Interviewer: The target is a UPF0033 domain-containing protein from Eubacteriales.

Target sequence: MIDARGLSCPMPVVMVQKAVQNGTPATLEVLLDNPCSVENVTRFAHNSGYAVEVAPADEDEFRLTLRKQ

Starting antibody Fv: VH: QVQLVESGGGVVQPGRSLRLSCAASGFTFSDHRMHWVRQAPGKGLEWVALIRAKGGEQYYSDSVKGRFTISRDNSKNTLYLQLKSLRPDDTAVYYCVGQRVRPTGPPEVHWGQGTLVTVSS VL: DIQMTQSPSSLSASIGDRVTITCRASRHIDRRLNWYQHKPGRAPKLLIYEARKLKAGVPSRFSGSGSGTDFTFTISSLQPEDFATYYCQQYLRDNSAFGGGTKVDIK

This is the structural model for those sequences.
């Protein structure tokens, strides 16, 4: 679980990049509070061979589940 | 369709209180954070207060903090603003505004047509 | 409160001119900024969201740029129907604020 809420762009996608590089996890969950970060993390994930599921969390917050394909 | 209808505006003397209501329809009220925004005559838009969708958190601009109270009743699809200790510079049209941010695409944003509050002696 | 400094407060321009309006936030807001068009007697109309994204149905002559604290709104070729007051609006979890507005008059 990566909690990137409250972080400025590009820090959320940087955290995800490091986690993927550091172990290529089969599944990664990410908490975001910015649609810009949702867009950027989703693009990185797709380019890295992950499928992305986006679900609501708290108001205006989003939980992303990345699954290695 | 989507409607936000404000009511409760009127003419009041300085120091008095007033309660505004906003009736919502045509969208899922309980998913939207709600705002009051006002516009004084000849002036720009001024954010007044917001209340989060579930009603547990309220935030105010410095100009009204301590005097105004925002609240909501999700079972009645209604937003409220209690205005206390009114001053002449609180004279404005008060708008009810709903907002829901999406993970992708444009936010849902809904504006009412406003209700006039006049504070004068 | 976060201050939004919008300039200019008013301008006059001819049809076809490029119009530029700026907003500066008193602290970093990422891209949490909307641009509205407001005409007398009408509700404000959302034109641009997330600082840069054009809402569907809004003419492509409107654009926005910026992130962090400095933001720009542009009308690439001013049309007669663009006479209005324009506002930037920031939105955070616990706050919102509008710029002072820019009244655009067509010569």
């Amino acid at each position: 679980m990566i909690d990137a809420r409250g972080l400025s762009c590009p820090m959320p996608v940087v955290m995800v990049q490091k986690a993927v590089q550091n172990g290529t996890p089969a599944t990664l969950e990410v908490l975001l509070d910015n649609p810009c970060s949702v867009e950027n993390v989703t693009r990185f994930a797709h380019n890295s061979g992950y499928a992305v599921e986006v679900a609501p969390a708290d108001e205006d917050e989003f939980r992303l589940t990345l699954r290695k394909q | 369709q989507v409607q936000l209808v404000e009511s409760g505006g009127g003419v009041v003397q300085p120091g008095r209180s007033l309660r505004l209501s906003c009736a919502a329809s045509g969208f899922t009220f309980s998913d939207h954070r709600m705002h009051w925004v006002r516009q004084a005559p000849g002036k720009g838009l001024e954010w007044v207060a917001l209340i989060r969708a579930k009603g547990g958190e309220q935030y105010y601009s410095d100009s009204v903090k301590g005097r105004f109270t925002i609240s909501r009743d999700n079972s009645k699809n209604t937003l409220y603003l209690q205005l206390k200790s009114l001053r002449p510079d609180d004279t404005a049209v008060y708008y009810c505004v709903g907002q829901r941010v999406r993970p992708t695409g444009p936010p849902e944003v809904h504006w009412g047509q406003g209700t006039l509050v006049t504070v004068s002696s | 409160d976060i201050q939004m400094t919008q300039s200019p407060s008013s301008l006059s321009a001819s049809i076809g001119d490029r119009v530029t309006i700026t907003c500066r936030a008193s602290r970093h807001i990422d891209r949490r900024l909307n641009w509205y068009q407001h005409k007398p007697g009408r509700a404000p109309k959302l034109l641009i969201y997330e600082a840069r994204k054009l809402k569907a149905g809004v003419p492509s002559r409107f654009s926005g740029s910026g992130s962090g604290t400095d933001f720009t709104f542009t009308i690439s070729s001013l049309q007669p129907e663009d006479f209005a007051t324009y506002y930037c609006q920031q939105y955070l979890r616990d706050n919102s604020a509008f710029g002072g507005g820019t009244k655009v008059d067509i010569k």

Designer: All the structures and outcomes we discuss are computed predictions, and none comes from an experiment.

Interviewer: Numbering each chain sequentially, what happens with isoleucine in place of heavy Ala53 and alanine in place of heavy Pro103?

Designer: Predicted affinity is about the same, so the starting design remains the baseline. Isoleucine keeps alanine's packing and backbone hydrogen bond with target Glu59. Heavy Ala103 still touches target Phe62 but loses Val54, and heavy Val101 loses its backbone hydrogen bond to target Asp60.

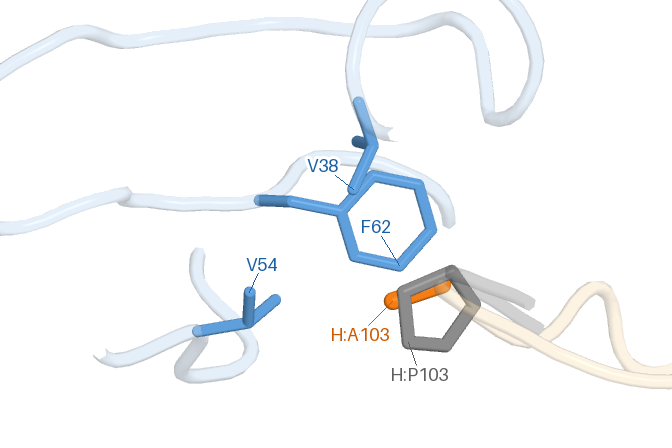
Alanine (orange) in place of heavy Pro103 (gray), with target Val38, Val54 and Phe62 (blue). Throughout, dashed lines are the polar contacts of just the one model drawn; the discussion ignores those that don't recur across predictions.

Interviewer: And lysine in place of light Arg93?

Designer: It is expected to make little difference, and the baseline stays. Arginine forms salt bridges with target Asp58 and Glu61, while lysine, also positive, pairs with target Asp33 and Glu61.

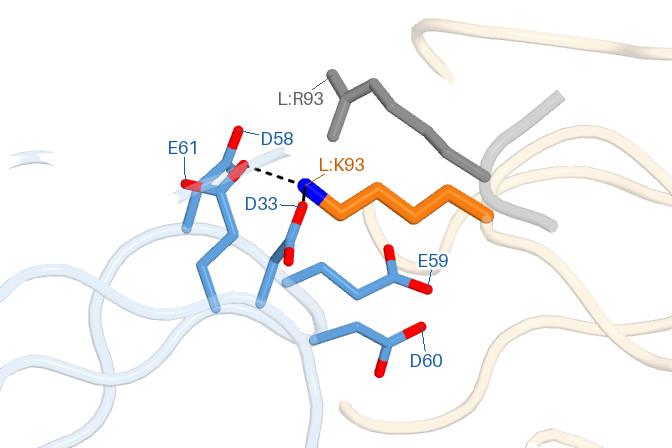
Lysine in place of light Arg93, with target Asp33, Asp58 and Glu61.

Interviewer: What about tyrosine in place of both light His28 and light Arg93?

Designer: That design is predicted to bind far worse and is dropped. The histidine only grazes target Ser8, so losing arginine's salt bridges seems the likelier cause. However, neither tyrosine can be placed reliably, and their effects cannot be separated.

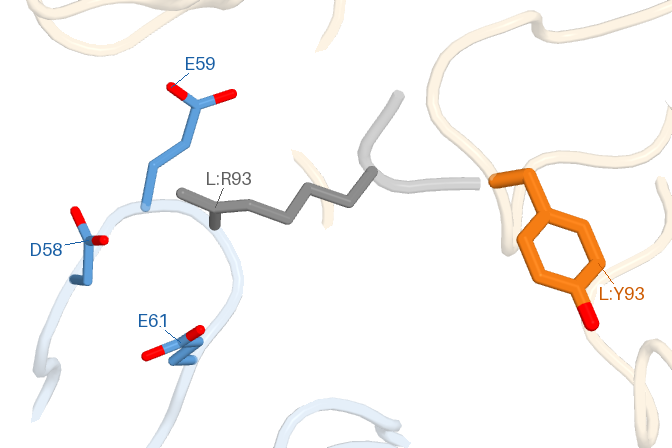
Tyrosine in place of light Arg93, overlaid on the earlier design's pose, with target Asp58, Glu59 and Glu61.

Interviewer: Arginine in place of heavy Ala53, with asparagine in place of light Lys53?

Designer: Predicted affinity decreases, so neither is kept. Arginine merely repeats alanine's contacts with target Glu59. The shorter, neutral asparagine gives up lysine's salt bridge to target Glu39 and finds no steady partner, which may explain the decline.

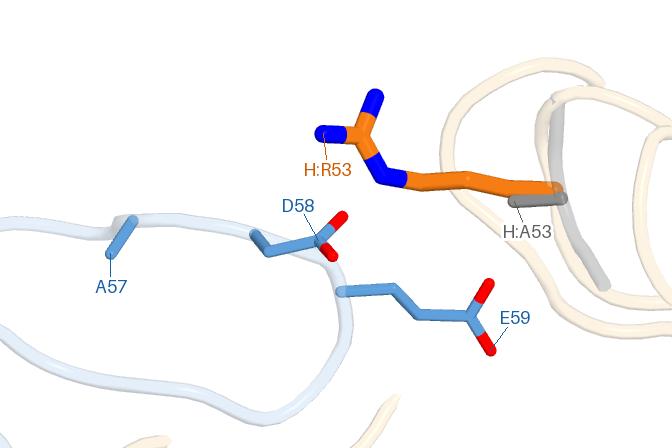
Arginine in place of heavy Ala53, with target Ala57, Asp58 and Glu59.

Interviewer: How about serine in place of heavy Val101 and lysine in place of light Arg31?

Designer: Together they are expected to hurt, and the baseline holds. Valine rests against target Pro35 and Asp60, while arginine touches target Cys36 and pairs with Glu39. A small polar serine may sacrifice packing, but the new arrangement is too uncertain to tell.

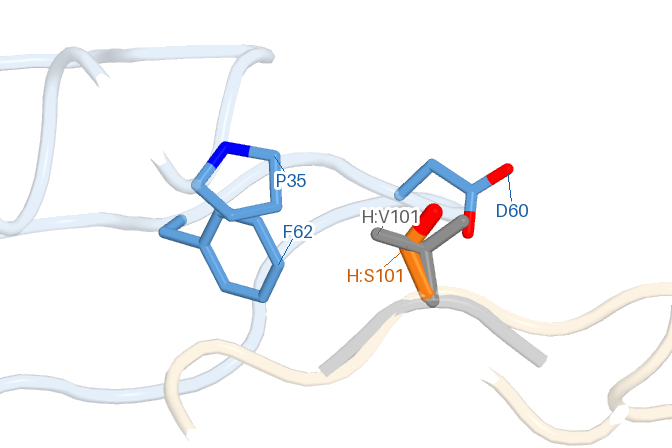
Serine in place of heavy Val101, with target Pro35, Asp60 and Phe62.

Interviewer: What does leucine in place of light Asp30 do?

Designer: Predicted affinity decreases sharply, so aspartate stays. From CDR-L1, it hydrogen-bonds to target Asn34 and the backbone of target Cys9. Leucine's position is unresolved, but its nonpolar side chain cannot make those bonds.

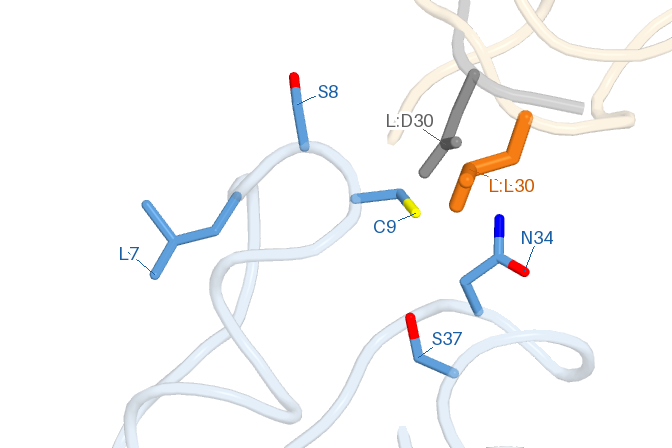
Leucine in place of light Asp30, with target Ser8, Cys9 and Asn34.

Interviewer: And methionine in place of light Asp30?

Designer: This is expected to be a weaker binder than the baseline and is set aside. No dependable pose emerges, but methionine's flexibility presumably cannot make up for aspartate's hydrogen-bonding oxygens.

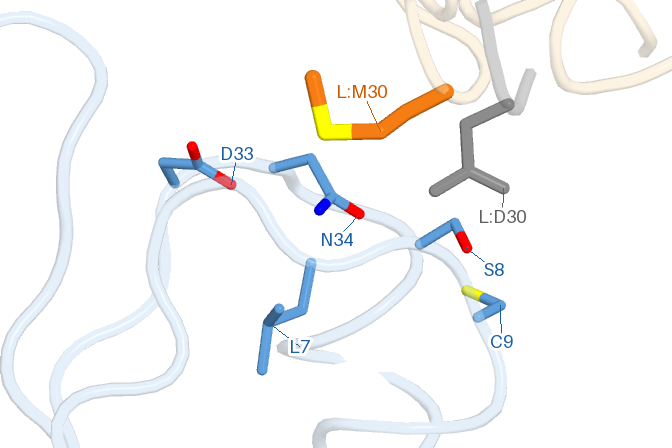
Methionine in place of light Asp30, with target Ser8, Cys9 and Asn34.

Interviewer: Tryptophan in place of heavy Val101?

Designer: It is predicted to bind worse, so valine stays. The bulky ring may not fit beside target Pro35, though that is an inference, since its placement is uncertain.

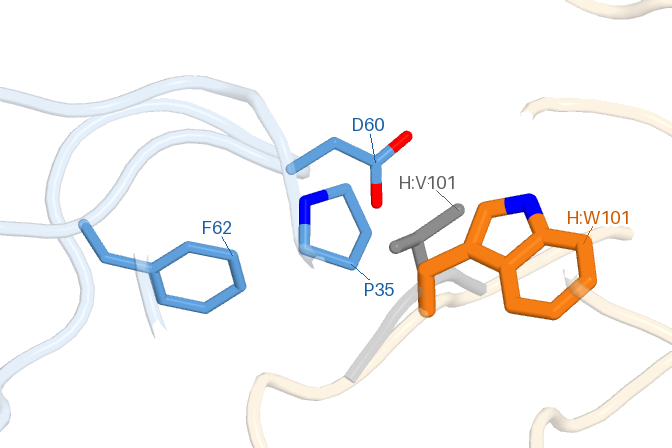
Tryptophan in place of heavy Val101, with target Pro35, Asp60 and Phe62.

Interviewer: What about glutamine in place of heavy Ala53?

Designer: Predicted affinity increases, and this becomes the baseline. Glutamine keeps the contacts with target Glu59 and adds a hydrogen bond to target Asp60, so its amide seems to suit this acidic loop.

Its CDR-H2 neighbors also engage. Heavy Arg52 gains a salt bridge to target Asp60, and heavy Lys54 gains one to target Asp58, plus a backbone hydrogen bond to Glu59. These apparently outweigh losing heavy Arg33's salt bridge to target Glu59 and heavy Val101's backbone bond to target Asp60.

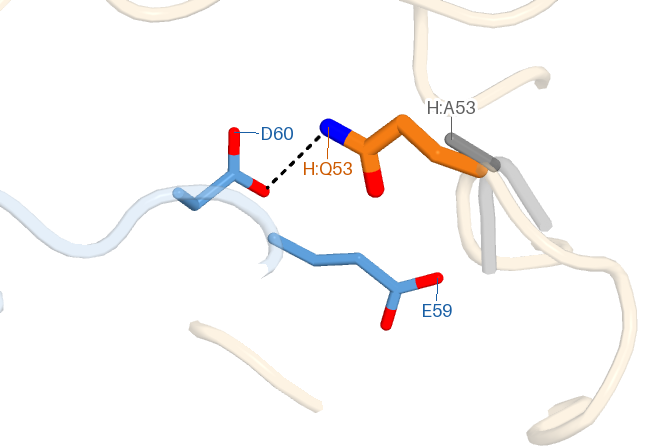
Glutamine in place of heavy Ala53, with target Glu59 and Asp60.

Interviewer: On that baseline, isoleucine in place of heavy Val101?

Designer: It is expected to help and is carried forward. Both side chains lie against target Pro35, so the contacts do not explain the gain. Isoleucine's extra carbon may fill the space more snugly without tryptophan's bulk.

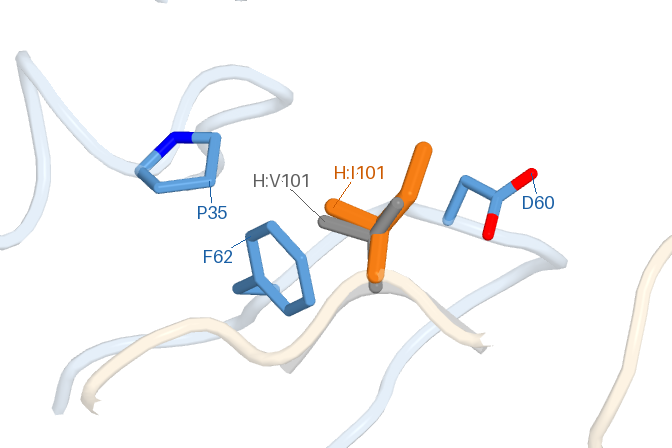
Isoleucine in place of heavy Val101, with target Pro35, Asp60 and Phe62.

Interviewer: And alanine in place of heavy Pro103, now alone?

Designer: Predicted affinity hardly moves, and proline stays. It touches target Val38, Val54 and Phe62, and alanine loses only Val54, suggesting that this part of the hydrophobic contact is dispensable.

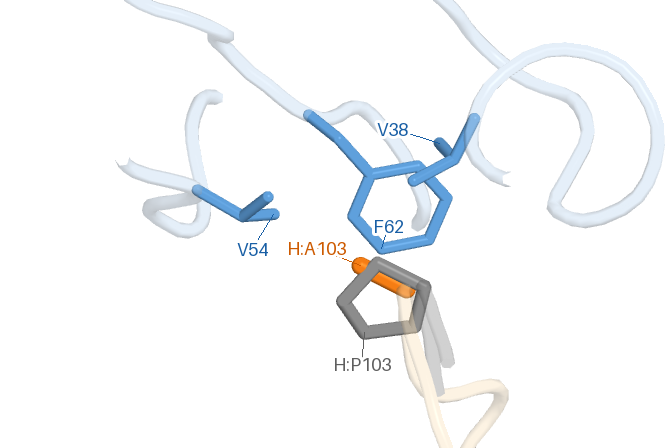
Alanine in place of heavy Pro103, with target Val38, Val54 and Phe62.

Interviewer: How does histidine in place of light Asp30 fare?

Designer: The design is expected to be a much weaker binder and is discarded. Histidine still touches target Ser8, but the hydrogen bonds to target Cys9 and Asn34 disappear. New packing between light Glu50 and target Pro35 does not compensate. Polarity alone seems insufficient here, and aspartate's size or charge probably matters.

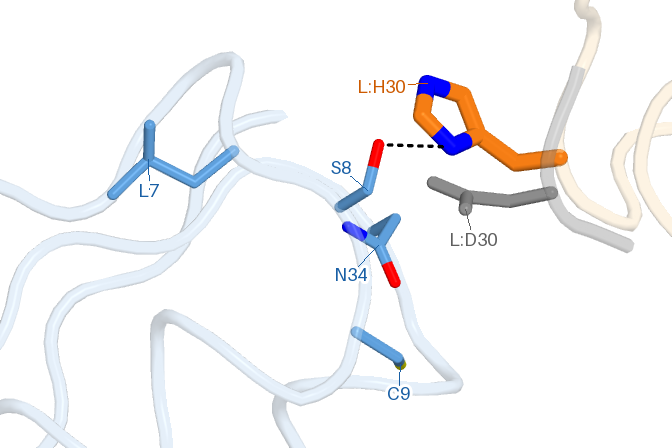
Histidine in place of light Asp30, with target Ser8, Cys9 and Asn34.

Interviewer: Isoleucine in place of heavy Gly55, with aspartate in place of light Arg32?

Designer: The pair is expected to hurt badly, leaving the baseline unchanged. Heavy position 55 only brushes target Glu59 either way. Light Arg32 forms a salt bridge with target Asp33, bonds to its backbone and rests on Asn34, whereas aspartate only hydrogen-bonds to Asn34. Light Asp30 also loses its own bond to that asparagine.

Reversing the charge beside target Asp33 is a plausible cause, though it is not isolated. The decline comes despite new links from light Arg31 to target Asn40 and from light Arg93 to target Asp33.

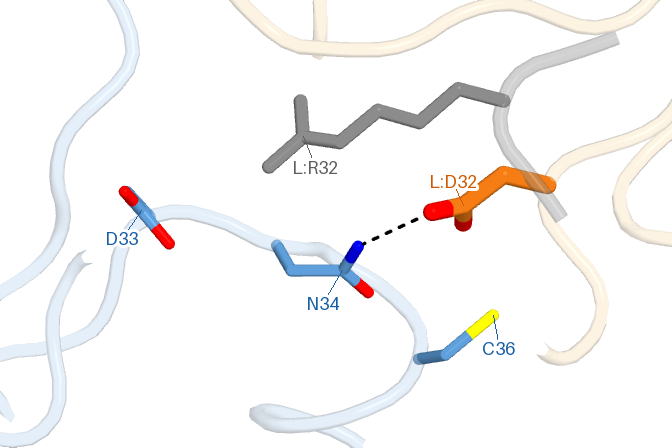
Aspartate in place of light Arg32, with target Asp33, Asn34 and Cys36.

Interviewer: What about aspartate in place of heavy Gly55 and tyrosine in place of light Glu50?

Designer: This design is predicted to bind far worse, and neither replacement is kept. Tyrosine removes a negative charge near target Glu39 but adds bulk, while aspartate could repel target Glu59. Without a trustworthy pose, the cause remains open.

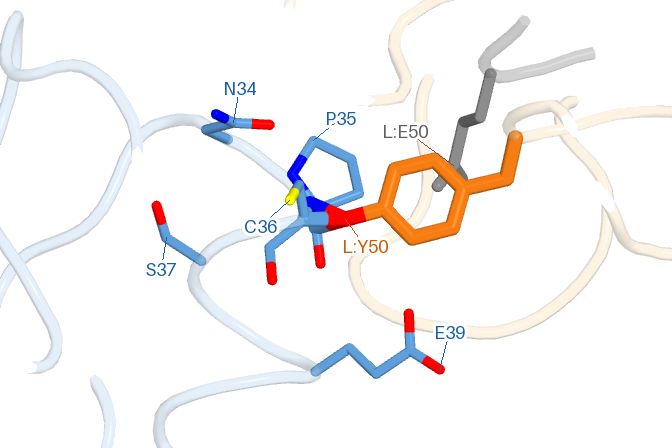
Tyrosine in place of light Glu50, with target Pro35, Cys36 and Glu39.

Interviewer: Lysine in place of light Arg31, by itself?

Designer: Predicted affinity is essentially unchanged, so the baseline stands. Lysine keeps the packing against target Cys36 but loses the salt bridge to Glu39. That tolerance hints that serine drives the decline in the earlier pairing, although the baseline differs.

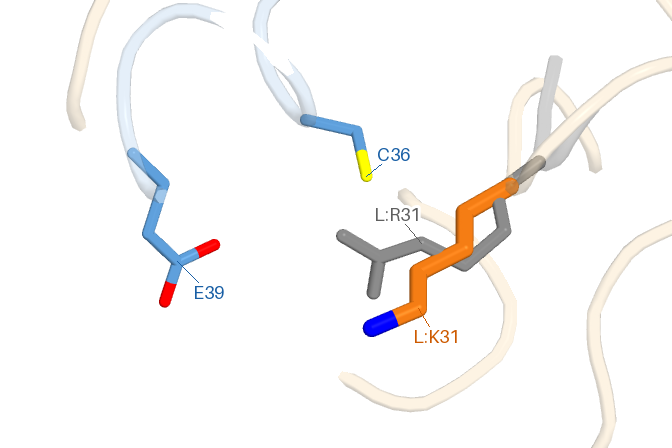
Lysine in place of light Arg31, with target Cys36 and Glu39.

Interviewer: And tyrosine in place of light Lys53, with lysine in place of light Arg93?

Designer: This is expected to be a stronger binder and becomes the baseline. Tyrosine trades a salt bridge for a hydrogen bond to Glu39 on the target's helix. Light Glu50 now leans on target Pro35 and no longer sits close to Glu39, which may ease repulsion. Light Lys93 loses arginine's salt bridge to target Glu61 and has no stable partner. It makes little difference alone on the starting design, which points toward tyrosine, but no design isolates that replacement.

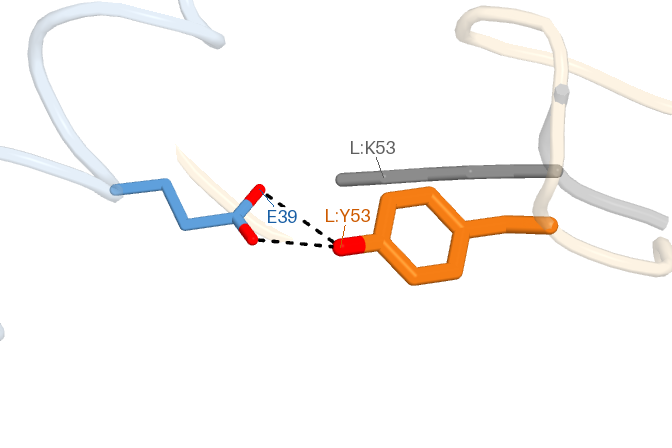
Tyrosine in place of light Lys53, with target Glu39.

Interviewer: Which design is best overall?

Designer: That one, which is predicted to bind far better than the start and has a confidently modelled interface. It carries glutamine in place of heavy Ala53, isoleucine in place of heavy Val101, tyrosine in place of light Lys53 and lysine in place of light Arg93.

Final sequence: VH: QVQLVESGGGVVQPGRSLRLSCAASGFTFSDHRMHWVRQAPGKGLEWVALIRQKGGEQYYSDSVKGRFTISRDNSKNTLYLQLKSLRPDDTAVYYCVGQRIRPTGPPEVHWGQGTLVTVSS VL: DIQMTQSPSSLSASIGDRVTITCRASRHIDRRLNWYQHKPGRAPKLLIYEARYLKAGVPSRFSGSGSGTDFTFTISSLQPEDFATYYCQQYLKDNSAFGGGTKVDIK

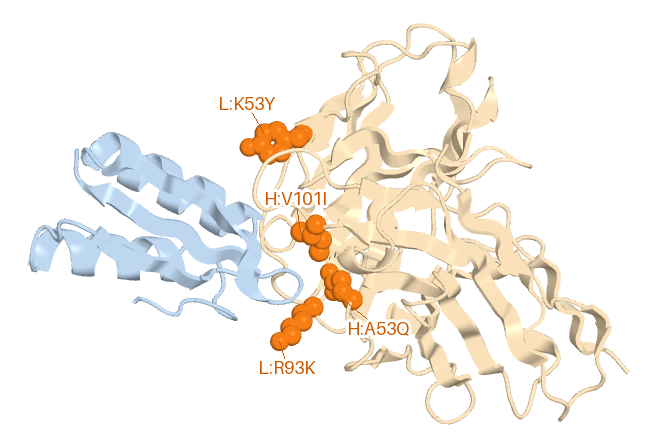
The final complex, with the target pale blue, the binder pale orange and the side chains that differ from the start as orange spheres.

Interviewer: So what does this target want from a binder?

Designer: The predictions favor positive charges and hydrogen-bond donors facing the target's acidic loop, Asp58 to Asp60, supplied by heavy Arg33, Arg52, Gln53 and Lys54. They favor a medium-sized hydrophobic side chain, heavy Ile101, against target Pro35, and a small nonpolar one at heavy 103 near target Val38 and Phe62.

On the light chain, they favor Asp30 bonding to target Cys9 and Asn34, probably Arg32 beside target Asn34, and a donor at light 53 long enough to reach target Glu39. Light positions 31 and 93 accept arginine or lysine.

They argue against leucine, methionine or histidine at light 30 and tryptophan at heavy 101. Less certainly, since those replacements come in pairs, they also discourage serine at heavy 101, tyrosine at light 93 and new negative charges facing this acidic surface.